# Antibody Fv mutations at a helical site on a rubrerythrin diiron-binding domain

The site poses a problem of charge and shape: its helices are rich in lysine and arginine, interspersed with glutamates and hydrophobic side chains, and a binder must accommodate all of them. The target is a rubrerythrin diiron-binding domain-containing protein from unclassified Candidatus Omnitrophota, possibly one domain of it. All structures and binding outcomes here are computed predictions, not measurements.

Target sequence: MLDRHYKQLWETRFLKILESEKEAFLFYKYLIETNKNLLERTKAKPVLEQIMRDEASHARVACKLIRLVRRKKISEREGGNG

Starting Fv: VH: QVQLQESGPGLVAPSQSLSITCTVSGFFLEIHGVNWVRQPPGKGLEWLGMIKLDGDTAYNSALKSRLSISKDNSKSQVFLKMNSLHTDDTARYYCARERLSALDYWGQGTTLTVSS VL: DIVLTQSPASLSASVGETVTITCRASGNVDSVLAWYQQKQGKSPQLLVYYASNLADGVPSRFSGSGSGTQYSLKINSLQPEDFGSYYCQHNYDDPYTFGGGTKLEIK

Modelled complex:
């Protein structure tokens, strides 16, 4: 019961993080697309594109963390089988 | 408006290969996974495989050796390839968006007939 | 692979009745289970995700429940538009799988 509770808790936390990172990606993608002319005249475009790529990378990490929580992992401790 | 649309060859001979394209709009493949599902005439749904937002893939165990899923984020396209077709592969093929560990939007599907 | 067994395979009911469809998993899917409705000639539509959460726009007469390996979809006060096929599906661990389906027909 306690292990199942912690598993559900962390799965929920990582799912919220994943959605937050998706929202951030969408924000920067929209910002870049709607301000193309201004951003082309400044050095800001490459910086915003890097931030957008970072948010996508964070979403990928969150997705991996969810998979780890869902799977039965072989424990790093001795005797963690089963 | 979230939309997915499958486009494929319709009719293919046995032993040849299938290529179906799923073109998406209203969302981005950088942050959403896509699944492929088929339905033979008069039968149930069969999961074929998926590609996640990070490009990681997984496949139906029985079909794994014949399937390949890839995507092009910039073209908003996901690709299904299936080799060594049999008449049993006759079905309607769907792509669907994965969100919250479920398939919340589906394409209309495209019919593949495998016949000599 | 986790096998999902739906019961019943087919069901006849009248408008206004309450029906329950079950989905049994051969291994724990930890509530990562969805329900879909498919009307004849149409694409499937999501009804329920995470065992008990209704998708947007789904009427409250639909409800999902269950945990572990046992799950149910309940439809209260059937309407004419509810007749069709129903599928459960898990996204817990790869490969994902669908149940065999339940065809709900007008009595």

Numbering is sequential along each chain. Binder residues are marked heavy or light, and unmarked residues belong to the target. Each trial is compared with the current lead, initially the starting Fv.

## Trial 1: heavy K52->H

Under heavy K52->H, predicted binding is far better. The CDR-H2 lysine lies against R67, bringing positive charges together. Histidine keeps the contact and adds a hydrogen bond to R67, probably replacing repulsion with attraction. This variant becomes the current lead.

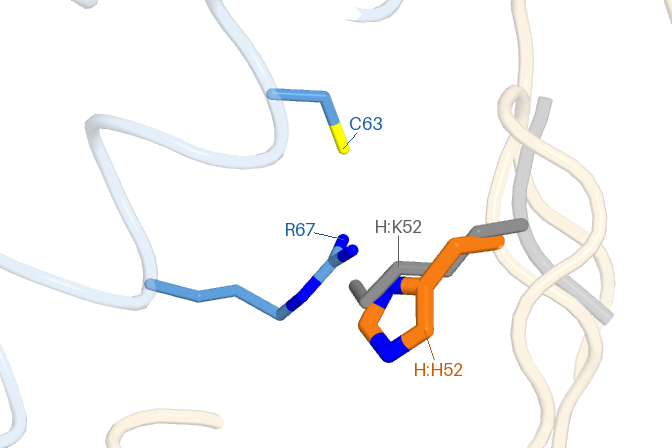
Heavy K52->H near target C63 and R67, with the old side chain gray, the new one orange and target residues blue. In every panel, a dashed line is a polar contact in that particular model; the text goes by what most predictions agree on, which may be fewer bonds.

## Trial 2: heavy F28->W / light Y92->A

Engineered into the current lead, heavy F28->W / light Y92->A loosens predicted binding. In CDR-H1, tryptophan keeps phenylalanine's contacts with F25 and K29 but loses L26. In CDR-L3, alanine gives up tyrosine's hydrogen bonds to K7 and the R70 backbone, and only grazes R70. Either loss could be responsible.

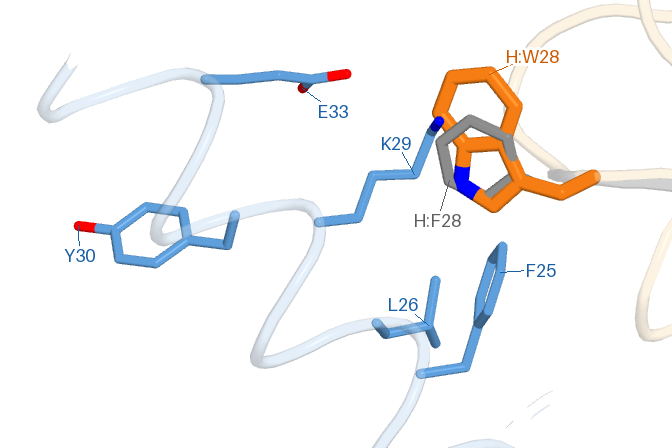
Heavy F28->W near target F25, L26 and K29.

## Trial 3: heavy L100->F

Probably, heavy L100->F leaves the Fv binding about as tightly. Both CDR-H3 side chains rest against E19, and heavy H52 picks up C63. The ring apparently offers the glutamate little that leucine does not, and leucine stays.

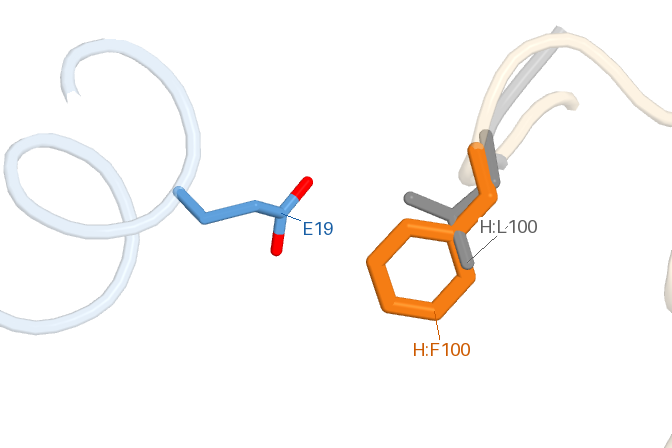
Heavy L100->F beside target E19.

## Trial 4: light N28->W / D30->G

If light N28->W / D30->G is made, the Fv is expected to bind better. In CDR-L1, tryptophan lies against R4, which asparagine only brushes. Glycine surrenders the aspartate's salt bridge to R4 and hydrogen bond to Q8, but also removes a negative charge near E11. Added packing or relieved repulsion could explain the gain, and both mutations enter the current lead.

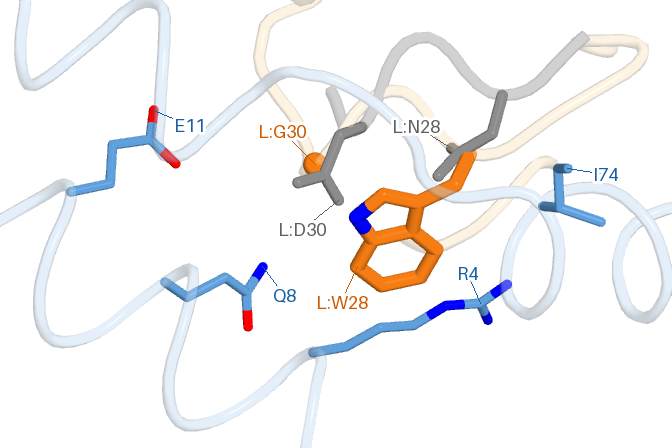
Light N28->W / D30->G near target R4, Q8, E11 and I74.

## Trial 5: heavy E30->M

The modelled interaction between the target and the heavy E30->M variant suffers. Methionine keeps the CDR-H1 contact with F25 and also reaches A56, so the contacts do not explain the decline. Losing a negative charge near a basic surface may contribute.

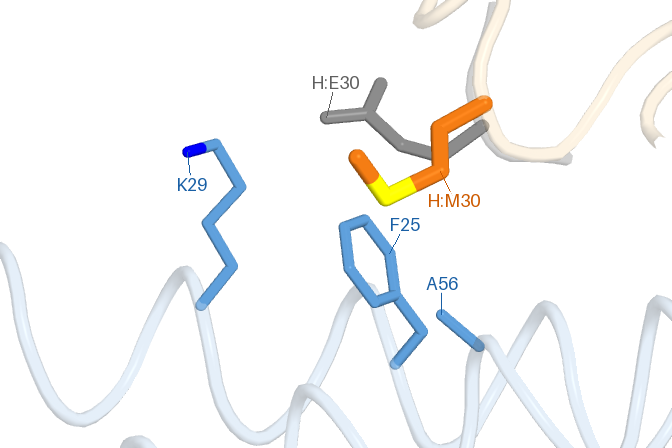
Heavy E30->M near target F25, K29 and A56.

## Trial 6: heavy S101->R / light Y50->H

Under heavy S101->R / light Y50->H, predicted binding is far worse. The CDR-H3 serine and CDR-L2 tyrosine both hydrogen-bond to R70, and the tyrosine also contacts L15. Arginine instead puts positive charge beside R70, while histidine makes no lasting contact. Light V32 and light N91 also lose R70, suggesting wider disruption around this arginine.

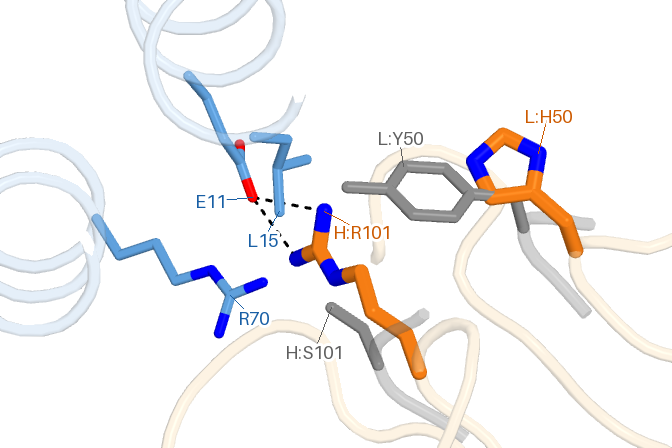
Heavy S101->R / light Y50->H near target E11, L15 and R70.

## Trial 7: heavy H32->L / L53->Y

Introduced into the current lead, heavy H32->L / L53->Y greatly loosens predicted binding. Beforehand, the CDR-H1 histidine skims K22 and the CDR-H2 leucine nestles against A59, R60 and C63. The variant cannot be placed reliably on the target, so its contacts are unknown. Tyrosine may be too large for the leucine's position.

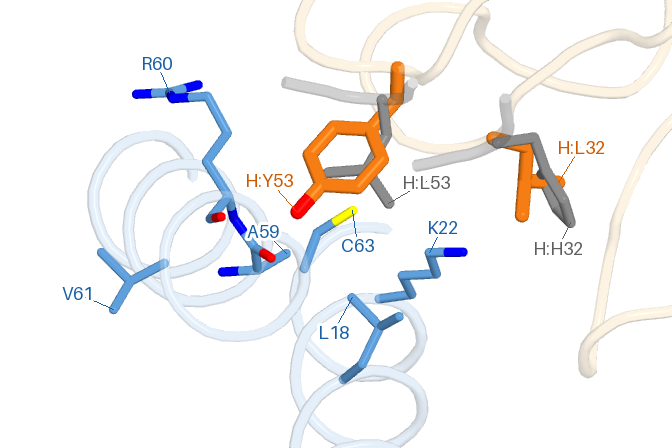
Heavy H32->L / L53->Y near target K22, A59, R60 and C63.

## Trial 8: light G30->K / Y92->E

Probably, light G30->K / Y92->E leaves the Fv binding far less tightly. Where glycine only grazes Q8, lysine brings positive charge close to K7. Glutamate retains tyrosine's contact with R70 but approaches E11. Repulsion at either position, or both, is a plausible cause.

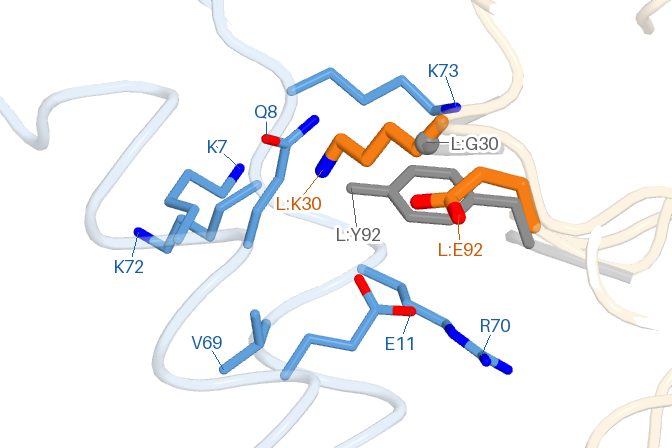
Light G30->K / Y92->E near target K7, Q8, E11 and R70.

## Trial 9: heavy I31->V / L53->Y

If heavy I31->V / L53->Y is made, the Fv is expected to bind far worse. The CDR-H1 isoleucine normally contacts K22, F25 and L26, with a backbone hydrogen bond to K22. Again no dependable binding arrangement emerges. Heavy L53->Y, shared with trial 7, is the likelier cause, although it is not tested alone.

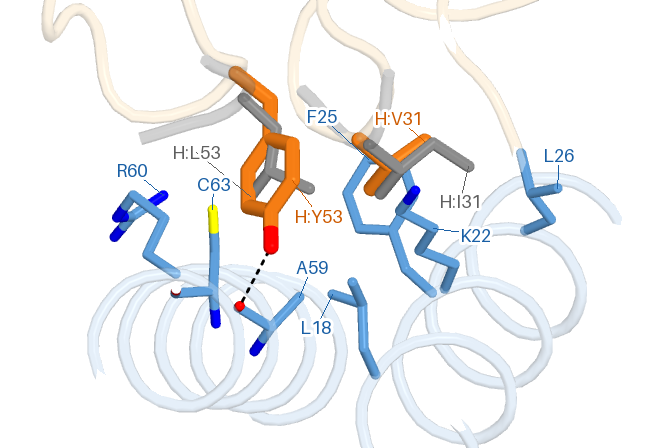
Heavy I31->V / L53->Y near target K22, F25, L26, A59, R60 and C63.

## Trial 10: heavy F28->Y

The modelled interaction between the target and the heavy F28->Y variant is essentially unaffected. Tyrosine covers F25, L26 and K29 as phenylalanine does, and its hydroxyl gains no evident partner. The current lead keeps phenylalanine.

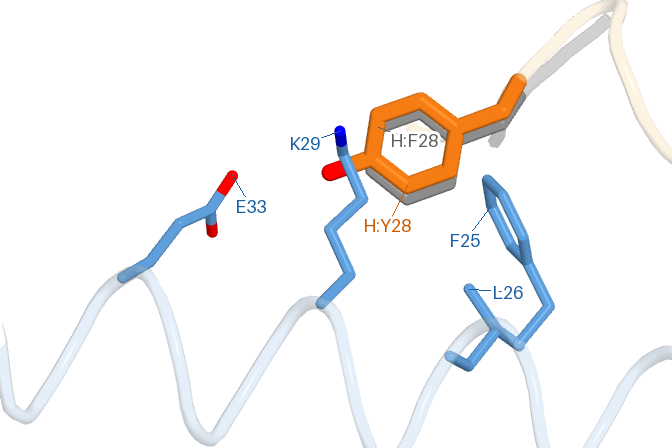
Heavy F28->Y near target F25, L26, K29 and E33.

## Trial 11: heavy R99->N / light D93->T

Under heavy R99->N / light D93->T, predicted binding is better. In CDR-H3, arginine only skims E19, and asparagine lightly meets E19 and K22. In CDR-L3, threonine contacts R70, whereas aspartate rests on R71. Heavy D54 gains a salt bridge to K64 and light W28 reaches I74, while heavy I31 loses its backbone hydrogen bond. Reduced positive charge near K22 or closer packing around R70 may help. Both mutations are carried forward.

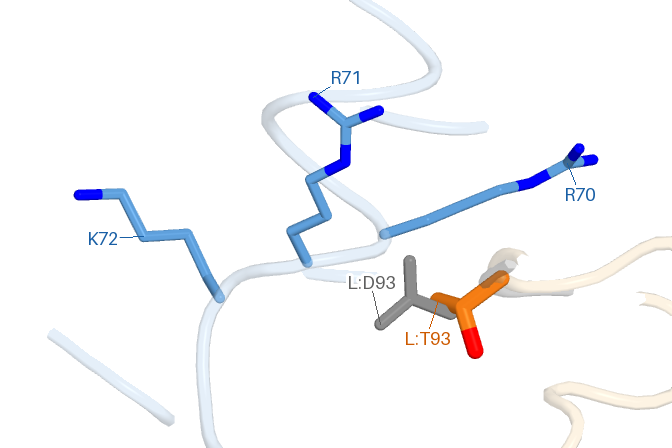
Light D93->T near target R70 and R71.

## Trial 12: light W28->N

Engineered into the current lead, light W28->N roughly preserves predicted binding. The restored asparagine gives up tryptophan's packing against R4 and I74, retaining only a glancing contact with I74. This suggests that light D30->G supplies the gain in trial 4, although the background has since changed. Tryptophan stays.

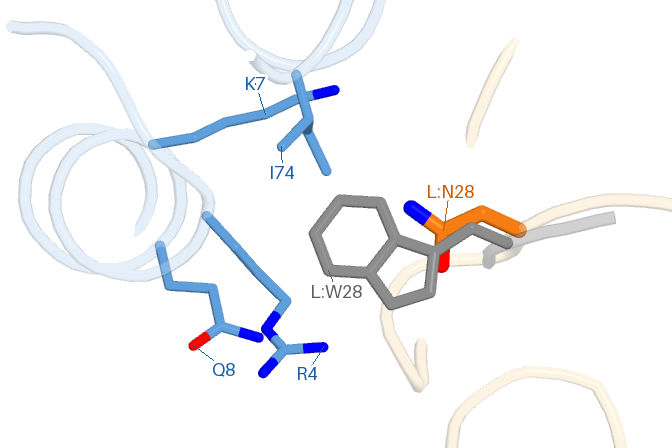
Light W28->N near target R4 and I74.

## Trial 13: heavy F28->Y / I31->P

Probably, heavy F28->Y / I31->P leaves the Fv binding far less tightly. Tyrosine keeps L26 and K29 but trades F25 for a hydrogen bond to E33. Proline retains isoleucine's contacts with K22, F25 and L26. Because the tyrosine alone is neutral in trial 10, suspicion falls on proline, whose constrained backbone may reshape CDR-H1.

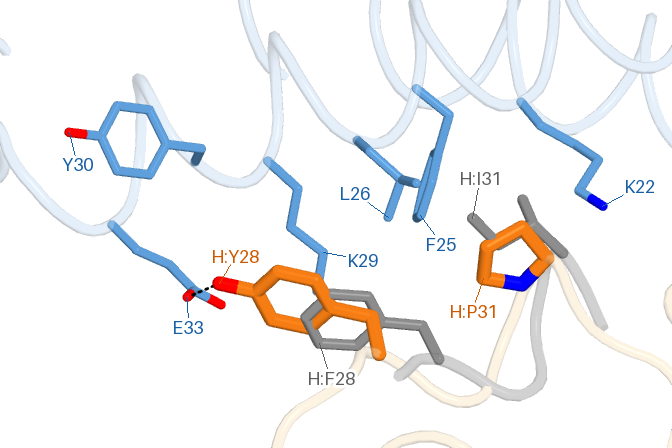
Heavy F28->Y / I31->P near target K22, F25, L26, K29 and E33.

## Trial 14: heavy H32->G / light Y92->F

If heavy H32->G / light Y92->F is made, the Fv is expected to bind worse. Glycine loses histidine's faint contact with K22, phenylalanine lies against R70 as tyrosine does, and light W28 loses I74. These small differences explain little, though glycine might make CDR-H1 more flexible.

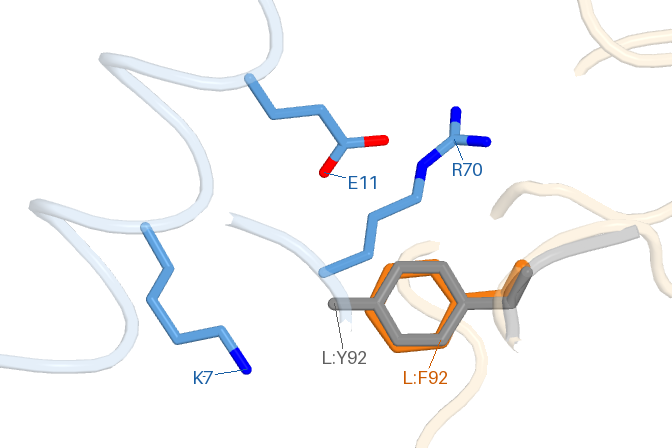
Light Y92->F near target K7, E11 and R70.

## Trial 15: heavy L29->I / light N91->Y

The modelled interaction between the target and the heavy L29->I / light N91->Y variant suffers. Neither CDR-H1 side chain steadily contacts the target, and the CDR-L3 backbone hydrogen bond to R70 persists. However, heavy L100 shifts from E19 to L18, C63 and I66, and heavy S101 loses its hydrogen bond to R70. The cost may therefore arise indirectly, through CDR-H3.

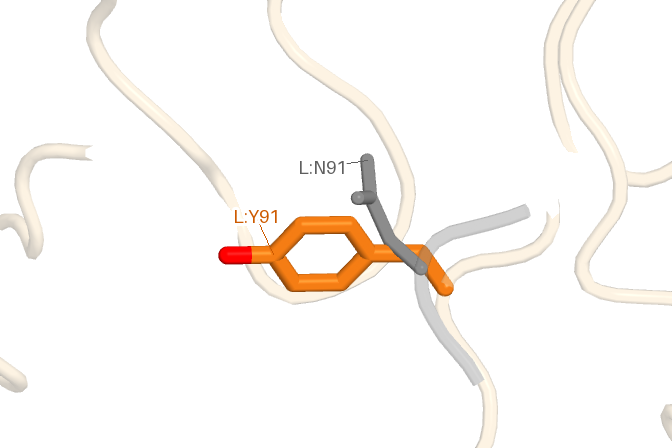
Light N91->Y, with no target residue close enough to be drawn.

## Trial 16: heavy I31->S / light Y50->G

Under heavy I31->S / light Y50->G, predicted binding is worse. Serine keeps K22 but loses isoleucine's hydrophobic contacts with F25 and L26. Glycine removes tyrosine's now marginal contacts with L15 and R70. Heavy L100 also loses E19, and light V32 loses R70. New contacts, including a hydrogen bond from light Y92 to E11, apparently do not compensate.

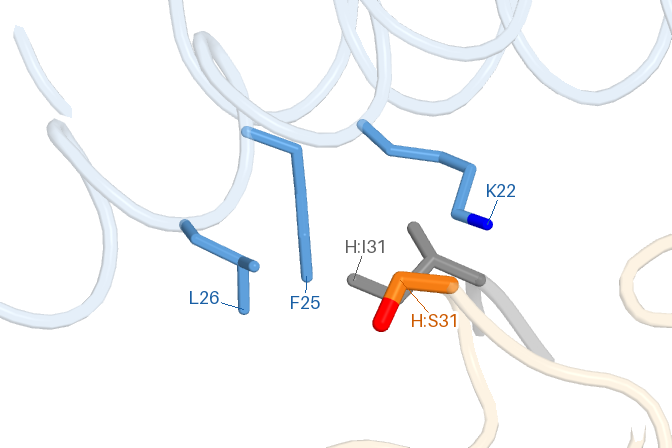
Heavy I31->S near target K22, F25 and L26.

## The final design and what the target wants

The best design overall comes from trial 11 and carries heavy K52->H / R99->N and light N28->W / D30->G / D93->T. Its interface is modelled with confidence, and its predicted binding is far better than that of the starting Fv.

Final Fv: VH: QVQLQESGPGLVAPSQSLSITCTVSGFFLEIHGVNWVRQPPGKGLEWLGMIHLDGDTAYNSALKSRLSISKDNSKSQVFLKMNSLHTDDTARYYCARENLSALDYWGQGTTLTVSS VL: DIVLTQSPASLSASVGETVTITCRASGWVGSVLAWYQQKQGKSPQLLVYYASNLADGVPSRFSGSGSGTQYSLKINSLQPEDFGSYYCQHNYTDPYTFGGGTKLEIK

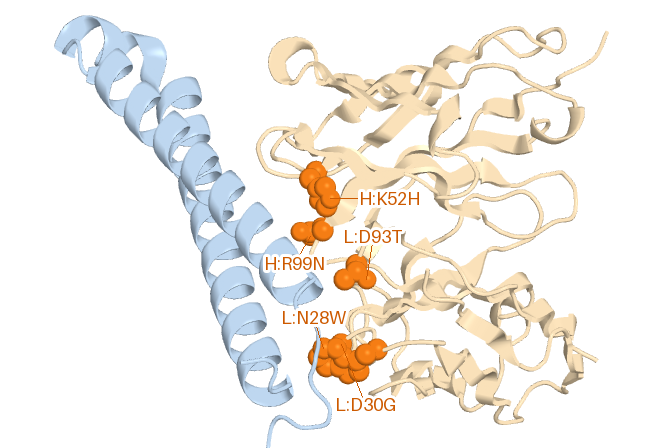
The final complex, with the target pale blue, the binder pale orange and side chains that differ from the start shown as orange spheres.

The predictions favor hydrophobic cover for the patch around F25 and L26, with phenylalanine or tyrosine at heavy 28, isoleucine at heavy 31 and glutamate retained at heavy 30. They favor leucine at heavy 53, against A59, R60 and C63.

The basic residues appear to want hydrogen-bonding or acidic partners. Histidine at heavy 52 meets R67, the clearest single gain, while heavy D54 and heavy D56 pair with R67, heavy D54 also with K64, and light D94 with R71. R70 is best surrounded by uncharged groups: heavy S101, the backbone of light N91, and the side chains of light V32, light Y92 and light T93. Heavy 100 and light 28 are more tolerant.

The predictions disfavor positive charge near K7, R67 or R70, and negative charge near E11, where glycine at light 30 avoids both problems. Tyrosine at heavy 53 and proline or serine at heavy 31 also look unfavorable. Apart from the R67 case, these warnings rest on paired mutations and are correspondingly less certain.